# Antibody Fv design against a Streptomyces SPOR domain-containing protein

The target is a SPOR domain-containing protein from Streptomyces.

Target sequence: MSTLTAQMSSDGGPWRLYVVLYGESEWPTARFASGPVPTGADRREALAALGYEVVPGAEWAWIEDSQKPDDDSTPVVLIAAVDVREQEEVTA

Starting heavy (HC) and light (LC) chains, each numbered sequentially: VH: QVQLVQSGAEVKKPGSSVKVSCKASGYTFSFFNIEWVRQAPGQGLEWMGIILPYDGMTDYNQRFKGRVTITADESTSTAYMELSSLRSEDTAVYYCARTRNDGRFAADLWGQGTLVTVSS VL: DIVMTQTPLSLSVTPGQPASISCRSSQSLVNSLGDQLLHWYLQKPGQSPQLLIYEASKRFSGVPDRFSGSGSGTDFTLKISRVEAEDVGVYYCMQARQSPLTFGQGTKLEIK

Folding the sequences together gives this model.
């Protein structure tokens, strides 16, 4: 029902995915192995394990940045974001 | 040039409000949190709150009891912090800072600070 | 709120000598993934704070390797192997484990 934001990022280390829940001291978080960008299936599985799904029709948006602002000789930082929603419980 | 540029110094009366701006340039504004930190003269740093401009979600330090409001305008890449019912102890330098939204909240970019003086 | 306690609050160091700053938290700063959510900032005179060390031990890009961070749980240390004149300022630790985010009182480093 309510739309939330998930973000995923790496600066050369393991990929991390978060569901942003302001007002909470901890956010739902998943860690992936270092290396390749998690596949769409990997991301869906991680979100489902956290109790979330990508909003139908939403697409991941990506940006590229440098670890140190204004210094493009520093490691690349990749950040992705997508609209998510709480998924209904399917197994009991 | 990646930077956060804040509005100029303000002198305010007790009981009034102040709104400080923080304009981002050189990066994709909506993808990074903006947080606000203040520093009273000769004192340490105090966290006020945070916003993710992507969806407008916020979190506040409860010490301010609803006196602080943080907003963002994606079209101008600008975040705002408004503090109401000002008291003399609100005299401080107010900083905005950017953090990656990765659950770690390390601030890798800071504005130059805005002095707000509250005097009777 | 998590209380962050820095010691010493003031430090006077001869150039070329080491310096060490301690930061202690009232609660563990380890999250469920094992991250140490403790960061170190330096505020040089008349400047905004700048990030030095994140996640207890990770040096931010461009920070000289004479700065190092260590520790875990509730006890953390920032070390400067050989203090230089440009290291003058106030050092803050900050916890990012839970809201509200909180800073230590600061450690003022001076050259003697």
């Amino acid at each position: 029902m309510s739309t939330l934001t998930a973000q995923m990022s790496s600066d050369g280390g393991p990929w991390r995915l978060y569901v942003v829940l302001y007002g909470e001291s901890e956010w739902p978080t998943a860690r992936f192995a270092s290396g390749p960008v998690p596949t769409g299936a990997d991301r869906r599985e991680a979100l489902a394990a956290l109790g979330y799904e990508v909003v139908p029709g939403a697409e991941w948006a990506w940006i590229e940045d440098s670890q140190k602002p204004d210094d493009d000789s520093t490691p690349v930082v990749l950040i992705a974001a997508v609209d998510v929603r709480e998924q209904e419980e399917v197994t009991a | 040039q990646v930077q956060l540029v804040q509005s100029g110094a303000e002198v305010k009366k007790p009981g009034s409000s102040v709104k400080v701006s923080c304009k981002a340039s050189g990066y994709t504004f909506s993808f990074f949190n903006i947080e606000w930190v203040r520093q009273a003269p000769g004192q340490g740093l105090e966290w006020m709150g945070i916003i993710l401009p992507y969806d407008g979600m916020t979190d506040y330090n409860q010490r301010f009891k609803g006196r602080v409001t943080i907003t963002a305008d994606e079209s101008t890449s600008t975040a705002y912090m408004e503090l109401s019912s000002l008291r003399s102890e609100d005299t401080a330098v107010y900083y905005c800072a950017r953090t990656r939204n990765d659950g770690r909240f390390a601030a890798d970019l800071w504005g130059q600070g805005t002095l707000v003086t509250v005097s009777s | 709120d998590i209380v962050m306690t820095q010691t010493p609050l003031s430090l006077s160091v001869t150039p070329g000598q080491p310096a060490s700053i301690s930061c202690r938290s009232s609660q563990s700063l380890v999250n469920s993934l094992g991250d140490q959510l403790l960061h170190w900032y330096l505020q040089k005179p008349g400047q905004s704070p700048q990030l030095l060390i994140y996640e207890a031990s990770k040096r931010f890009s461009g920070v000289p390797d004479r700065f190092s961070g260590s520790g875990s749980g509730t006890d953390f240390t920032l070390k400067i192997s050989r203090v230089e004149a440009e290291d003058v300022g106030v050092y803050y630790c900050m916890q990012a484990r839970q809201s509200p985010l909180t800073f230590g009182q600061g450690t003022k480093l001076e050259i003697k």

All structures and binding effects here come from computation rather than experiment.

## The heavy-chain loops around target Gln7 and Tyr22

The first mutant changes HC Leu52 to Trp and HC Thr58 to Val in CDR-H2. The leucine rests against target Thr5, Val20 and Tyr22, while the threonine only grazes Tyr22. Predicted binding is essentially unchanged, so the starting design remains the current lead. Tryptophan reaches target Gln7 and makes a backbone hydrogen bond with Tyr22, but the Val20 contact and the bond from HC Asp55 to target Thr5 disappear. Gains and losses probably cancel.

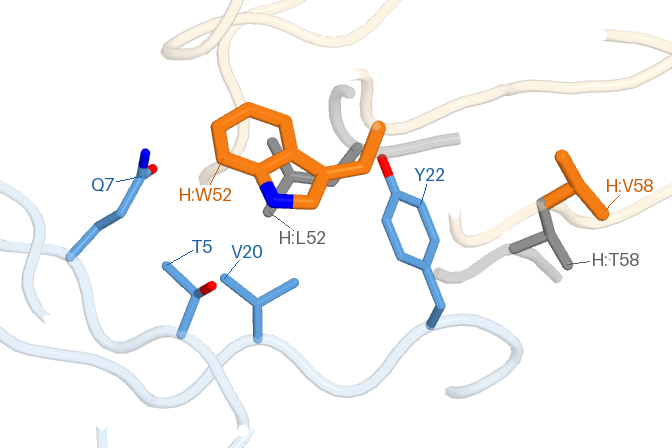
HC Leu52 to Trp and HC Thr58 to Val, with old side chains gray, new ones orange, and target Thr5, Gln7, Val20 and Tyr22 blue. Dashes in these pictures mark polar contacts in a single prediction; the text goes by what most predictions agree on, which may be fewer bonds.

Next come HC Met57 to Gln and, in CDR-H3, HC Asn101 to Gln. The methionine leans on target Tyr22; the asparagine hydrogen-bonds to target Gln7 and touches Val20 and Trp27. This mutant ranks higher and becomes the current lead. HC Gln101 trades those contacts for target Ile79, while HC Gln57 lies against target Val20 and Tyr22 and hydrogen-bonds to their backbone. Satisfying main-chain polar groups may help, though neither replacement is tested alone.

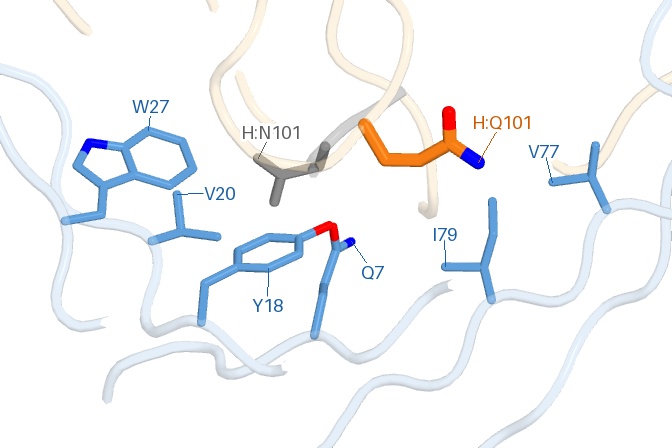
HC Asn101 to Gln, with target Gln7, Val20, Trp27 and Ile79.

HC Asp102 to Met alters a CDR-H3 residue that makes a backbone hydrogen bond to target Tyr18. Predicted binding is stronger, and the replacement is kept. Methionine preserves the bond and settles against target Ser9 and Tyr18, suggesting that a flexible nonpolar chain suits this surface better than a short acid.

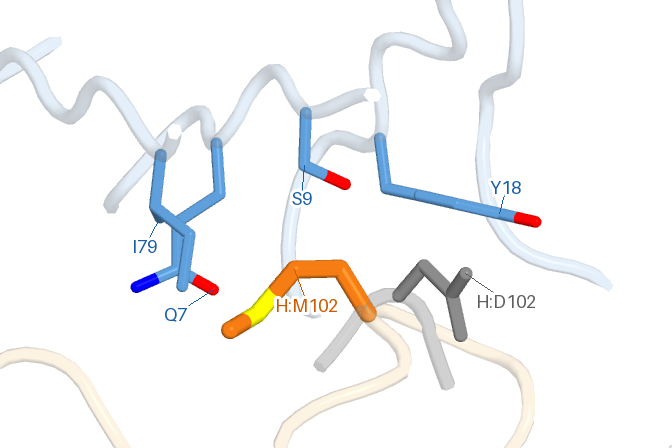
HC Asp102 to Met, beside target Ser9 and Tyr18.

One mutant combines HC Phe31 to Ile, Phe32 to Leu, Asp55 to Asn and Gln57 to Leu. In CDR-H1, HC Phe31 covers target strand residues Ala61, Ile63, Ile79, Ala80 and Ala81, and HC Phe32 meets target Ile63, Asp65 and Ile79. The other two bond to target Thr5 and the Val20 and Tyr22 backbone. The combination ranks lower. The smaller CDR-H1 residues give up target Ala61 and Asp65, and HC Leu57 loses the backbone bonds, although HC Asn55 still holds target Thr5. Either reduced coverage or lost bonds could be responsible.

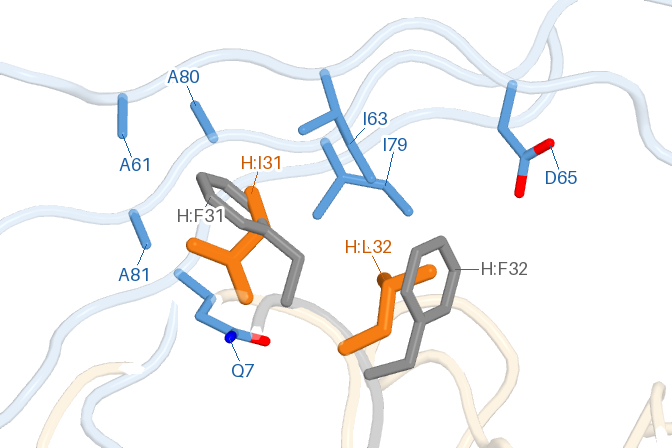
HC Phe31 to Ile and HC Phe32 to Leu, with target Ala61, Ile63, Asp65 and Ile79.

Back in CDR-H3, HC Arg104 to Tyr replaces a side chain that just brushes target Tyr18. The mutant is predicted to bind more weakly and is dropped. Tyrosine lies against target Arg16, and light-chain salt bridges form to target Arg16 and Arg31, while LC Leu33 loses its contact with that Arg16. These mostly added contacts do not explain the decline.

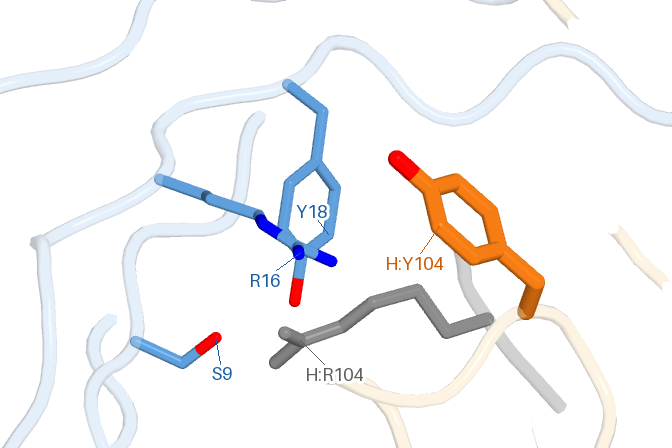
HC Arg104 to Tyr, near target Ser9, Arg16 and Tyr18.

## CDR-H2 and CDR-L1 on the target's strands

HC Tyr54 to Trp, HC Arg98 to Tyr and LC Leu33 to Pro arrive together. HC Tyr54 sits on target Thr5 and Ala81, HC Arg98 forms a salt bridge with target Asp65, and LC Leu33 touches target Arg16, Thr29 and Arg31. Predicted binding is far weaker. Tryptophan adds target Ala61 and a hydrogen bond to Asp83, and proline retains Thr29 and Arg31. However, HC Tyr98 finds no stable partner, and HC Phe32 lets go of target Ile63 and Asp65. Losing the salt bridge and its neighboring packing is a plausible cause.

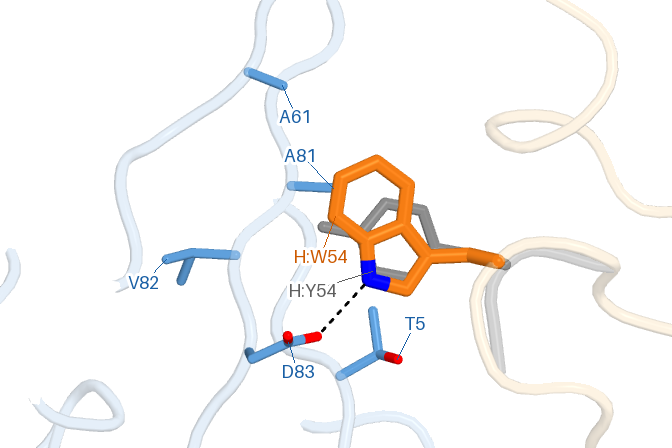
HC Tyr54 to Trp, with target Thr5, Ala61, Ala81 and Asp83.

Another mutant carries HC Phe31 to Trp, HC Phe32 to His, LC Leu33 to Glu and LC Gln98 to Tyr. The phenylalanines cover the patch around target Ile63, the leucine spans target Arg16, Thr29 and Arg31, and the CDR-L3 glutamine hardly reaches target Ser25. It ranks lower. Histidine hydrogen-bonds to target Asp65 but leaves Ile63, glutamate pairs with Arg31, tyrosine meets Ser25, and HC Trp31 lacks the former backbone bond to target Gln7. The new polar pairs may not repay the lost nonpolar packing.

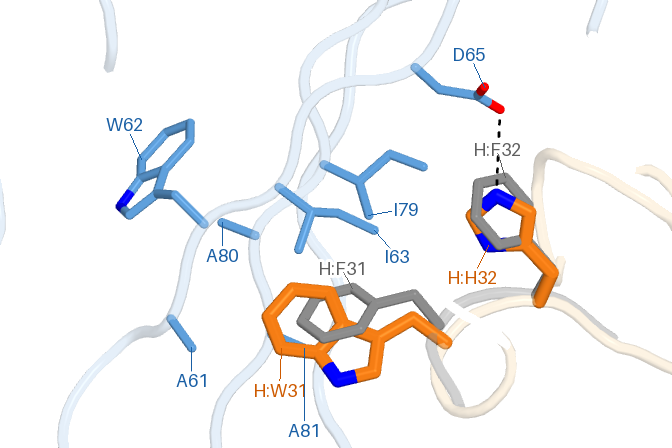
HC Phe31 to Trp and HC Phe32 to His, with target Trp62, Ile63, Asp65 and Ile79.

HC Tyr54 to Trp returns, now with HC Gln101 to Asp and LC Leu33 to Phe. The tyrosine still touches target Thr5 and Ala81, and the leucine Arg16, Thr29 and Arg31; the glutamine by now has no lasting contact. This mutant is predicted to bind more tightly, and all three replacements carry forward. The aspartate only skims target Tyr18, and the phenylalanine covers Thr29 and Arg31. Tryptophan extends to target Ala61 and Val82 and hydrogen-bonds to Asp83, so its broad ring and NH seem well matched to this site.

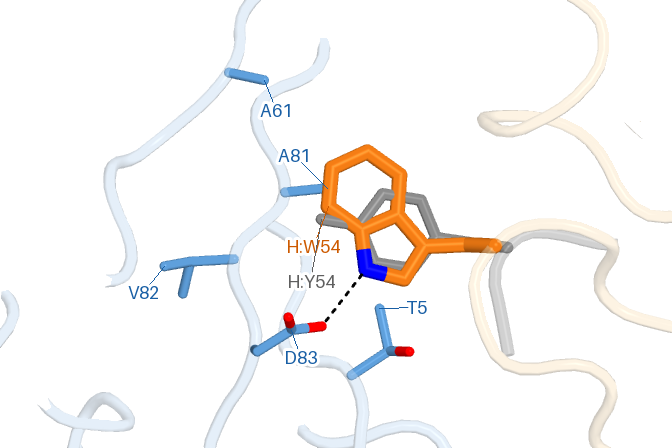
HC Tyr54 to Trp, among target Thr5, Ala61, Ala81, Val82 and Asp83.

The reversal HC Trp54 to Tyr isolates that ring, which stretches from target Thr5 to Asp83. Predicted binding weakens, so tryptophan stays. Tyrosine keeps only target Thr5 and Ala81, supporting the idea that the indole's extra reach and hydrogen bond matter. In the mutant with HC Tyr98 and LC Pro33, its companions probably masked that benefit.

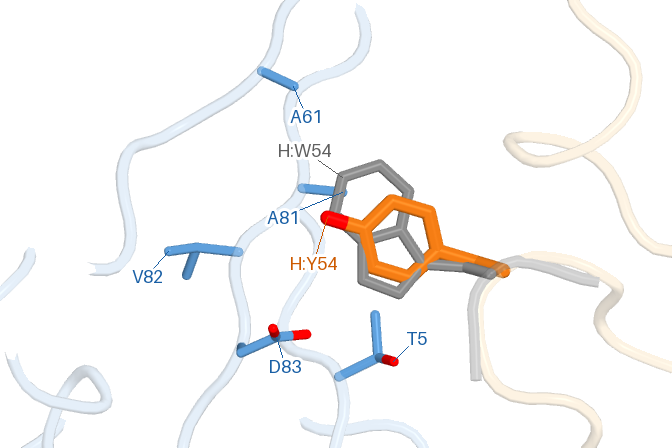
HC Trp54 to Tyr, with target Thr5, Ala81, Val82 and Asp83.

## CDR-H3 and its surroundings

HC Arg104 to Tyr is tried again, on a current lead in which the arginine sits close to the like-charged target Arg16. This time it ranks higher and is retained. Tyrosine lies against target Arg16 and hydrogen-bonds to it, while HC Asp101 reaches target Trp27 and HC Met102 reaches target Asp11. Relief of repulsion is a reasonable explanation, since the two arginines show no such close approach in the earlier background, where the same replacement ranks lower.

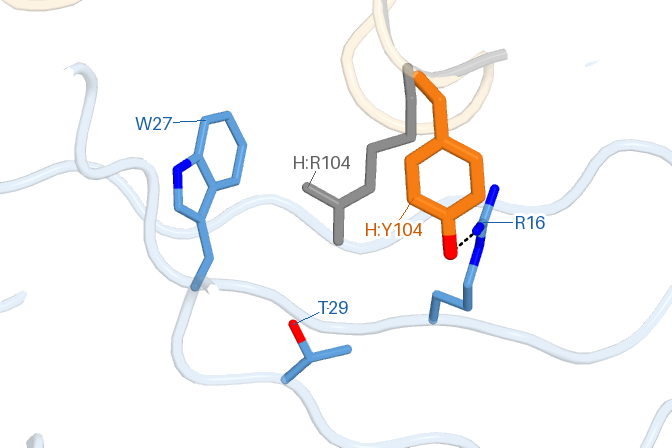
HC Arg104 to Tyr, with target Arg16, Trp27 and Thr29.

The next set is HC Asn33 to Ser, HC Phe105 to Ser, HC Asp108 to Leu and LC Phe60 to Tyr. On the target, the asparagine bonds to Tyr22, the HC phenylalanine touches Tyr22 and Trp27, the aspartate grazes Gln67 and Pro69, and the LC phenylalanine meets Gln67. Predicted binding strengthens, making this the current lead. HC Ser33 keeps its bond, HC Ser105 disengages, HC Leu108 rests on target Pro69, and LC Tyr60 shifts to target Lys68. HC Arg100 also switches its salt bridge from target Asp65 to Asp11. CDR-H3 may have resettled more favorably, but no single replacement can take the credit.

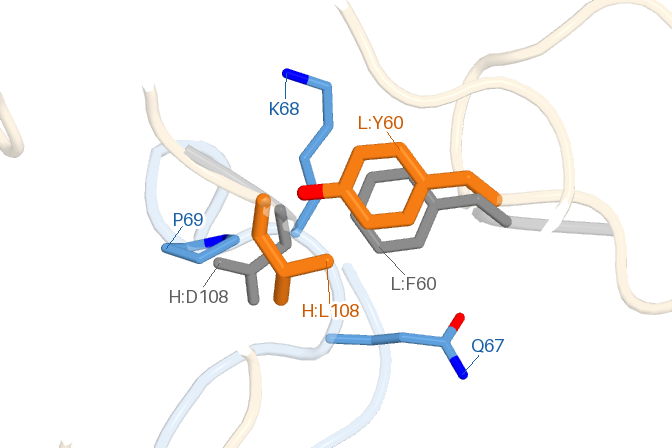
LC Phe60 to Tyr and HC Asp108 to Leu, by target Gln67, Lys68 and Pro69.

HC Trp54 to Arg is paired with HC Ala106 to Gly. The tryptophan covers target Thr5, Ala61, Ala81 and Val82 and bonds to Asp83; the alanine has no consistent partner. The mutant ranks about level, and the current lead stands. Glycine stays out of contact, while arginine keeps most of the packing and forms a salt bridge with target Asp83. A long side chain bearing a hydrogen-bond donor can apparently stand in for the indole.

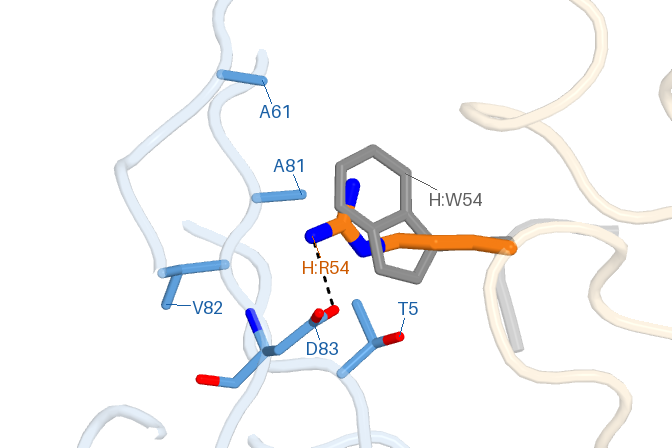
HC Trp54 to Arg, with target Thr5, Ala81, Val82 and Asp83.

## The Ile63 patch and the surface around target Tyr18 and Tyr22

HC Phe32 to Leu, Asp55 to Gln, Gln57 to Ile and Asp101 to Ile are made together. The phenylalanine contacts target Ile63, Asp65 and Ile79; the others hydrogen-bond, respectively, to target Thr5, the Val20 and Tyr22 backbone, and Tyr18. The mutant ranks far lower. HC Leu32 scarcely reaches the target, HC Gln55 turns to target Asp83, HC Ile57 only touches target Tyr22, and HC Ile101 holds target Tyr18 through a backbone bond. Looser packing and missing side-chain bonds probably add up.

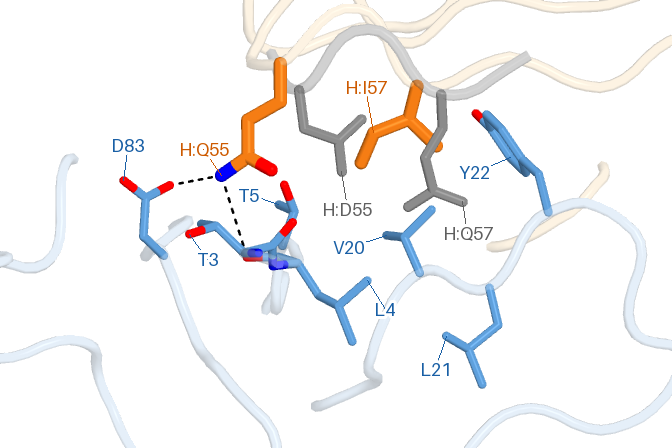
HC Gln57 to Ile and HC Asp55 to Gln, with target Thr5, Val20, Tyr22 and Asp83.

HC Phe32 to Tyr and HC Ser33 to Phe alter the same ring and its neighbor, which bonds to target Tyr22. Predicted binding hardly moves, and neither is kept. Tyrosine retains target Ile63 and Ile79 and hydrogen-bonds to Asp65, while the new phenylalanine meets Val20, Tyr22 and Trp27. The loss of the HC Arg98 salt bridge and of the HC Gln57 bond to target Tyr22 may offset these gains.

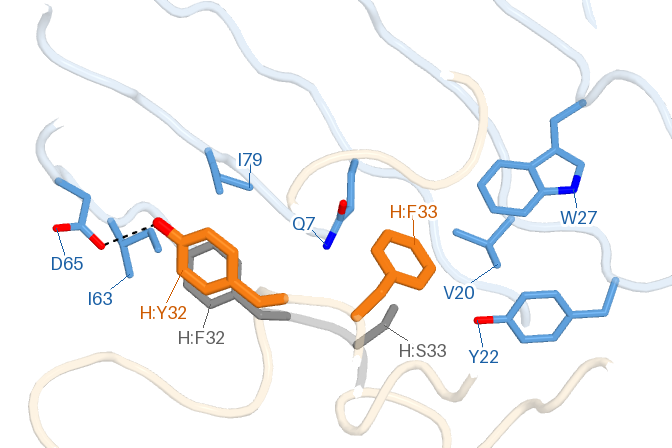
HC Phe32 to Tyr and HC Ser33 to Phe, with target Tyr22, Trp27, Ile63 and Asp65.

With HC Asp101 to Glu and LC Phe33 to Leu, the outgoing residues are an acid bonded to target Tyr18 and a ring lying on target Thr29 and Arg31. The ranking is about the same, leaving the current lead in place. Glutamate bonds to both target Gln7 and Tyr18, and leucine covers Arg16, Thr29 and Arg31. Each seems to do much the same job as its predecessor.

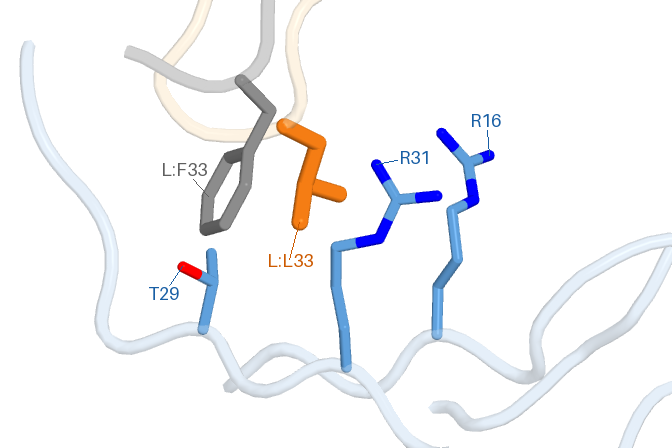
LC Phe33 to Leu, with target Arg16, Thr29 and Arg31.

A further mutant takes HC Thr28 to Asp, Phe31 to Thr, Phe32 to Val and Ile50 to Asn. The first three share target Ile63, with the rings spreading over the surrounding strands, and the isoleucine touches target Tyr22. It is predicted to bind much more weakly. HC Asp28 and HC Asn50 keep their partners, but the packing of HC Thr31 shrinks to target Ile63, and HC Val32 loses stable contact. Uncovering this hydrophobic patch is the likeliest cost, though it is not isolated here.

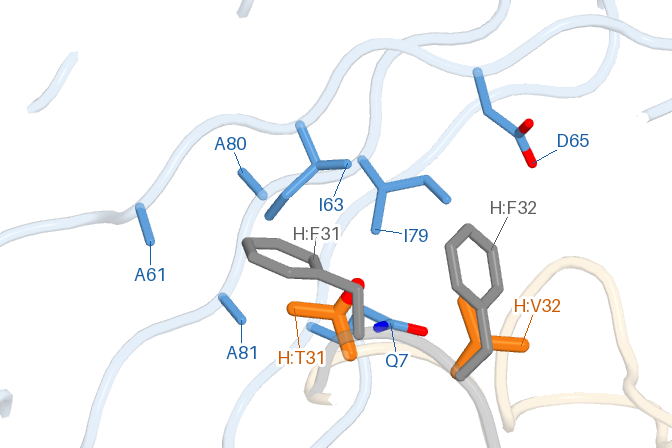
HC Phe31 to Thr and HC Phe32 to Val, over target Ala61, Ile63, Ile79 and Ala81.

HC Gln57 to Phe comes with HC Met102 to Lys. The glutamine bonds to the target's Val20 and Tyr22 backbone, and the methionine now nestles against target Thr5, Gln7 and Ala81, with backbone bonds to Gln7 and Tyr22. Predicted binding is far weaker, and both are discarded. Phenylalanine touches only target Leu4, and lysine makes just glancing contact with Gln7 and Tyr18. The ring cannot supply the amide's hydrogen bonds, and a charge is probably costly to bury where methionine sits.

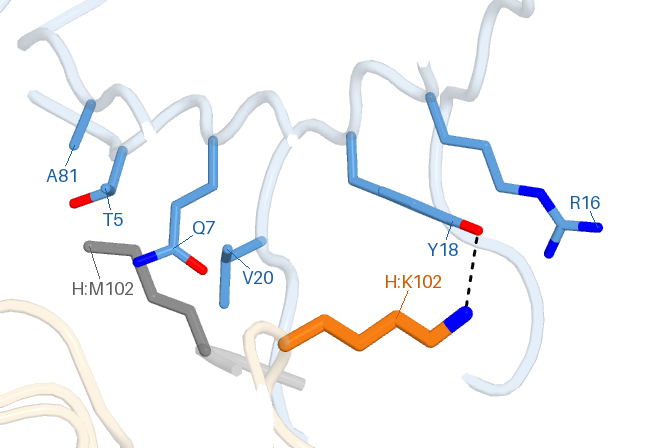
HC Met102 to Lys, with target Thr5, Gln7, Tyr18 and Ala81.

## The whole interface

The best design ranks far higher than the start, and its interface is predicted with confidence. It carries HC Ser33, Trp54, Gln57, Asp101, Met102, Tyr104, Ser105 and Leu108, along with LC Phe33 and Tyr60.

Its sequence: VH: QVQLVQSGAEVKKPGSSVKVSCKASGYTFSFFSIEWVRQAPGQGLEWMGIILPWDGQTDYNQRFKGRVTITADESTSTAYMELSSLRSEDTAVYYCARTRDMGYSAALLWGQGTLVTVSS VL: DIVMTQTPLSLSVTPGQPASISCRSSQSLVNSFGDQLLHWYLQKPGQSPQLLIYEASKRYSGVPDRFSGSGSGTDFTLKISRVEAEDVGVYYCMQARQSPLTFGQGTKLEIK

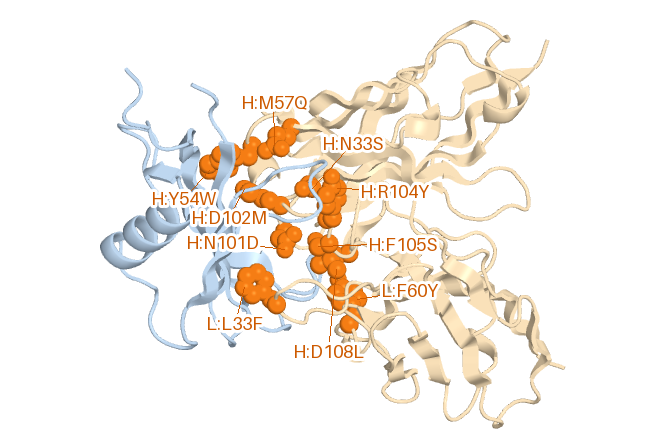
The whole final complex, with the target pale blue, the binder pale orange, and side chains that differ from the start as orange spheres.

The predictions favor aromatic cover of the target's hydrophobic strands: phenylalanine at HC 31 and HC 32, with tyrosine apparently tolerated at the latter. HC 54 does best with a large side chain that both packs and donates a bond to target Asp83, whether tryptophan or perhaps arginine. The higher-ranking designs also have glutamine at HC 57 for the target's backbone, flexible nonpolar methionine at HC 102, HC Arg98 paired with target Asp65, an acid at HC 101 near target Tyr18, and a hydrophobic residue at LC 33. Tyrosine at HC 104, which ends up against target Tyr22 and Trp27, is favored only in a suitable background.

The predictions argue against shrinking the CDR-H1 rings, making HC 57 nonpolar, putting a charge at HC 102 or replacing HC Arg98, though most of that evidence comes from combined replacements. New contacts are seldom expected to strengthen binding when they come at the expense of this packing and these polar anchors.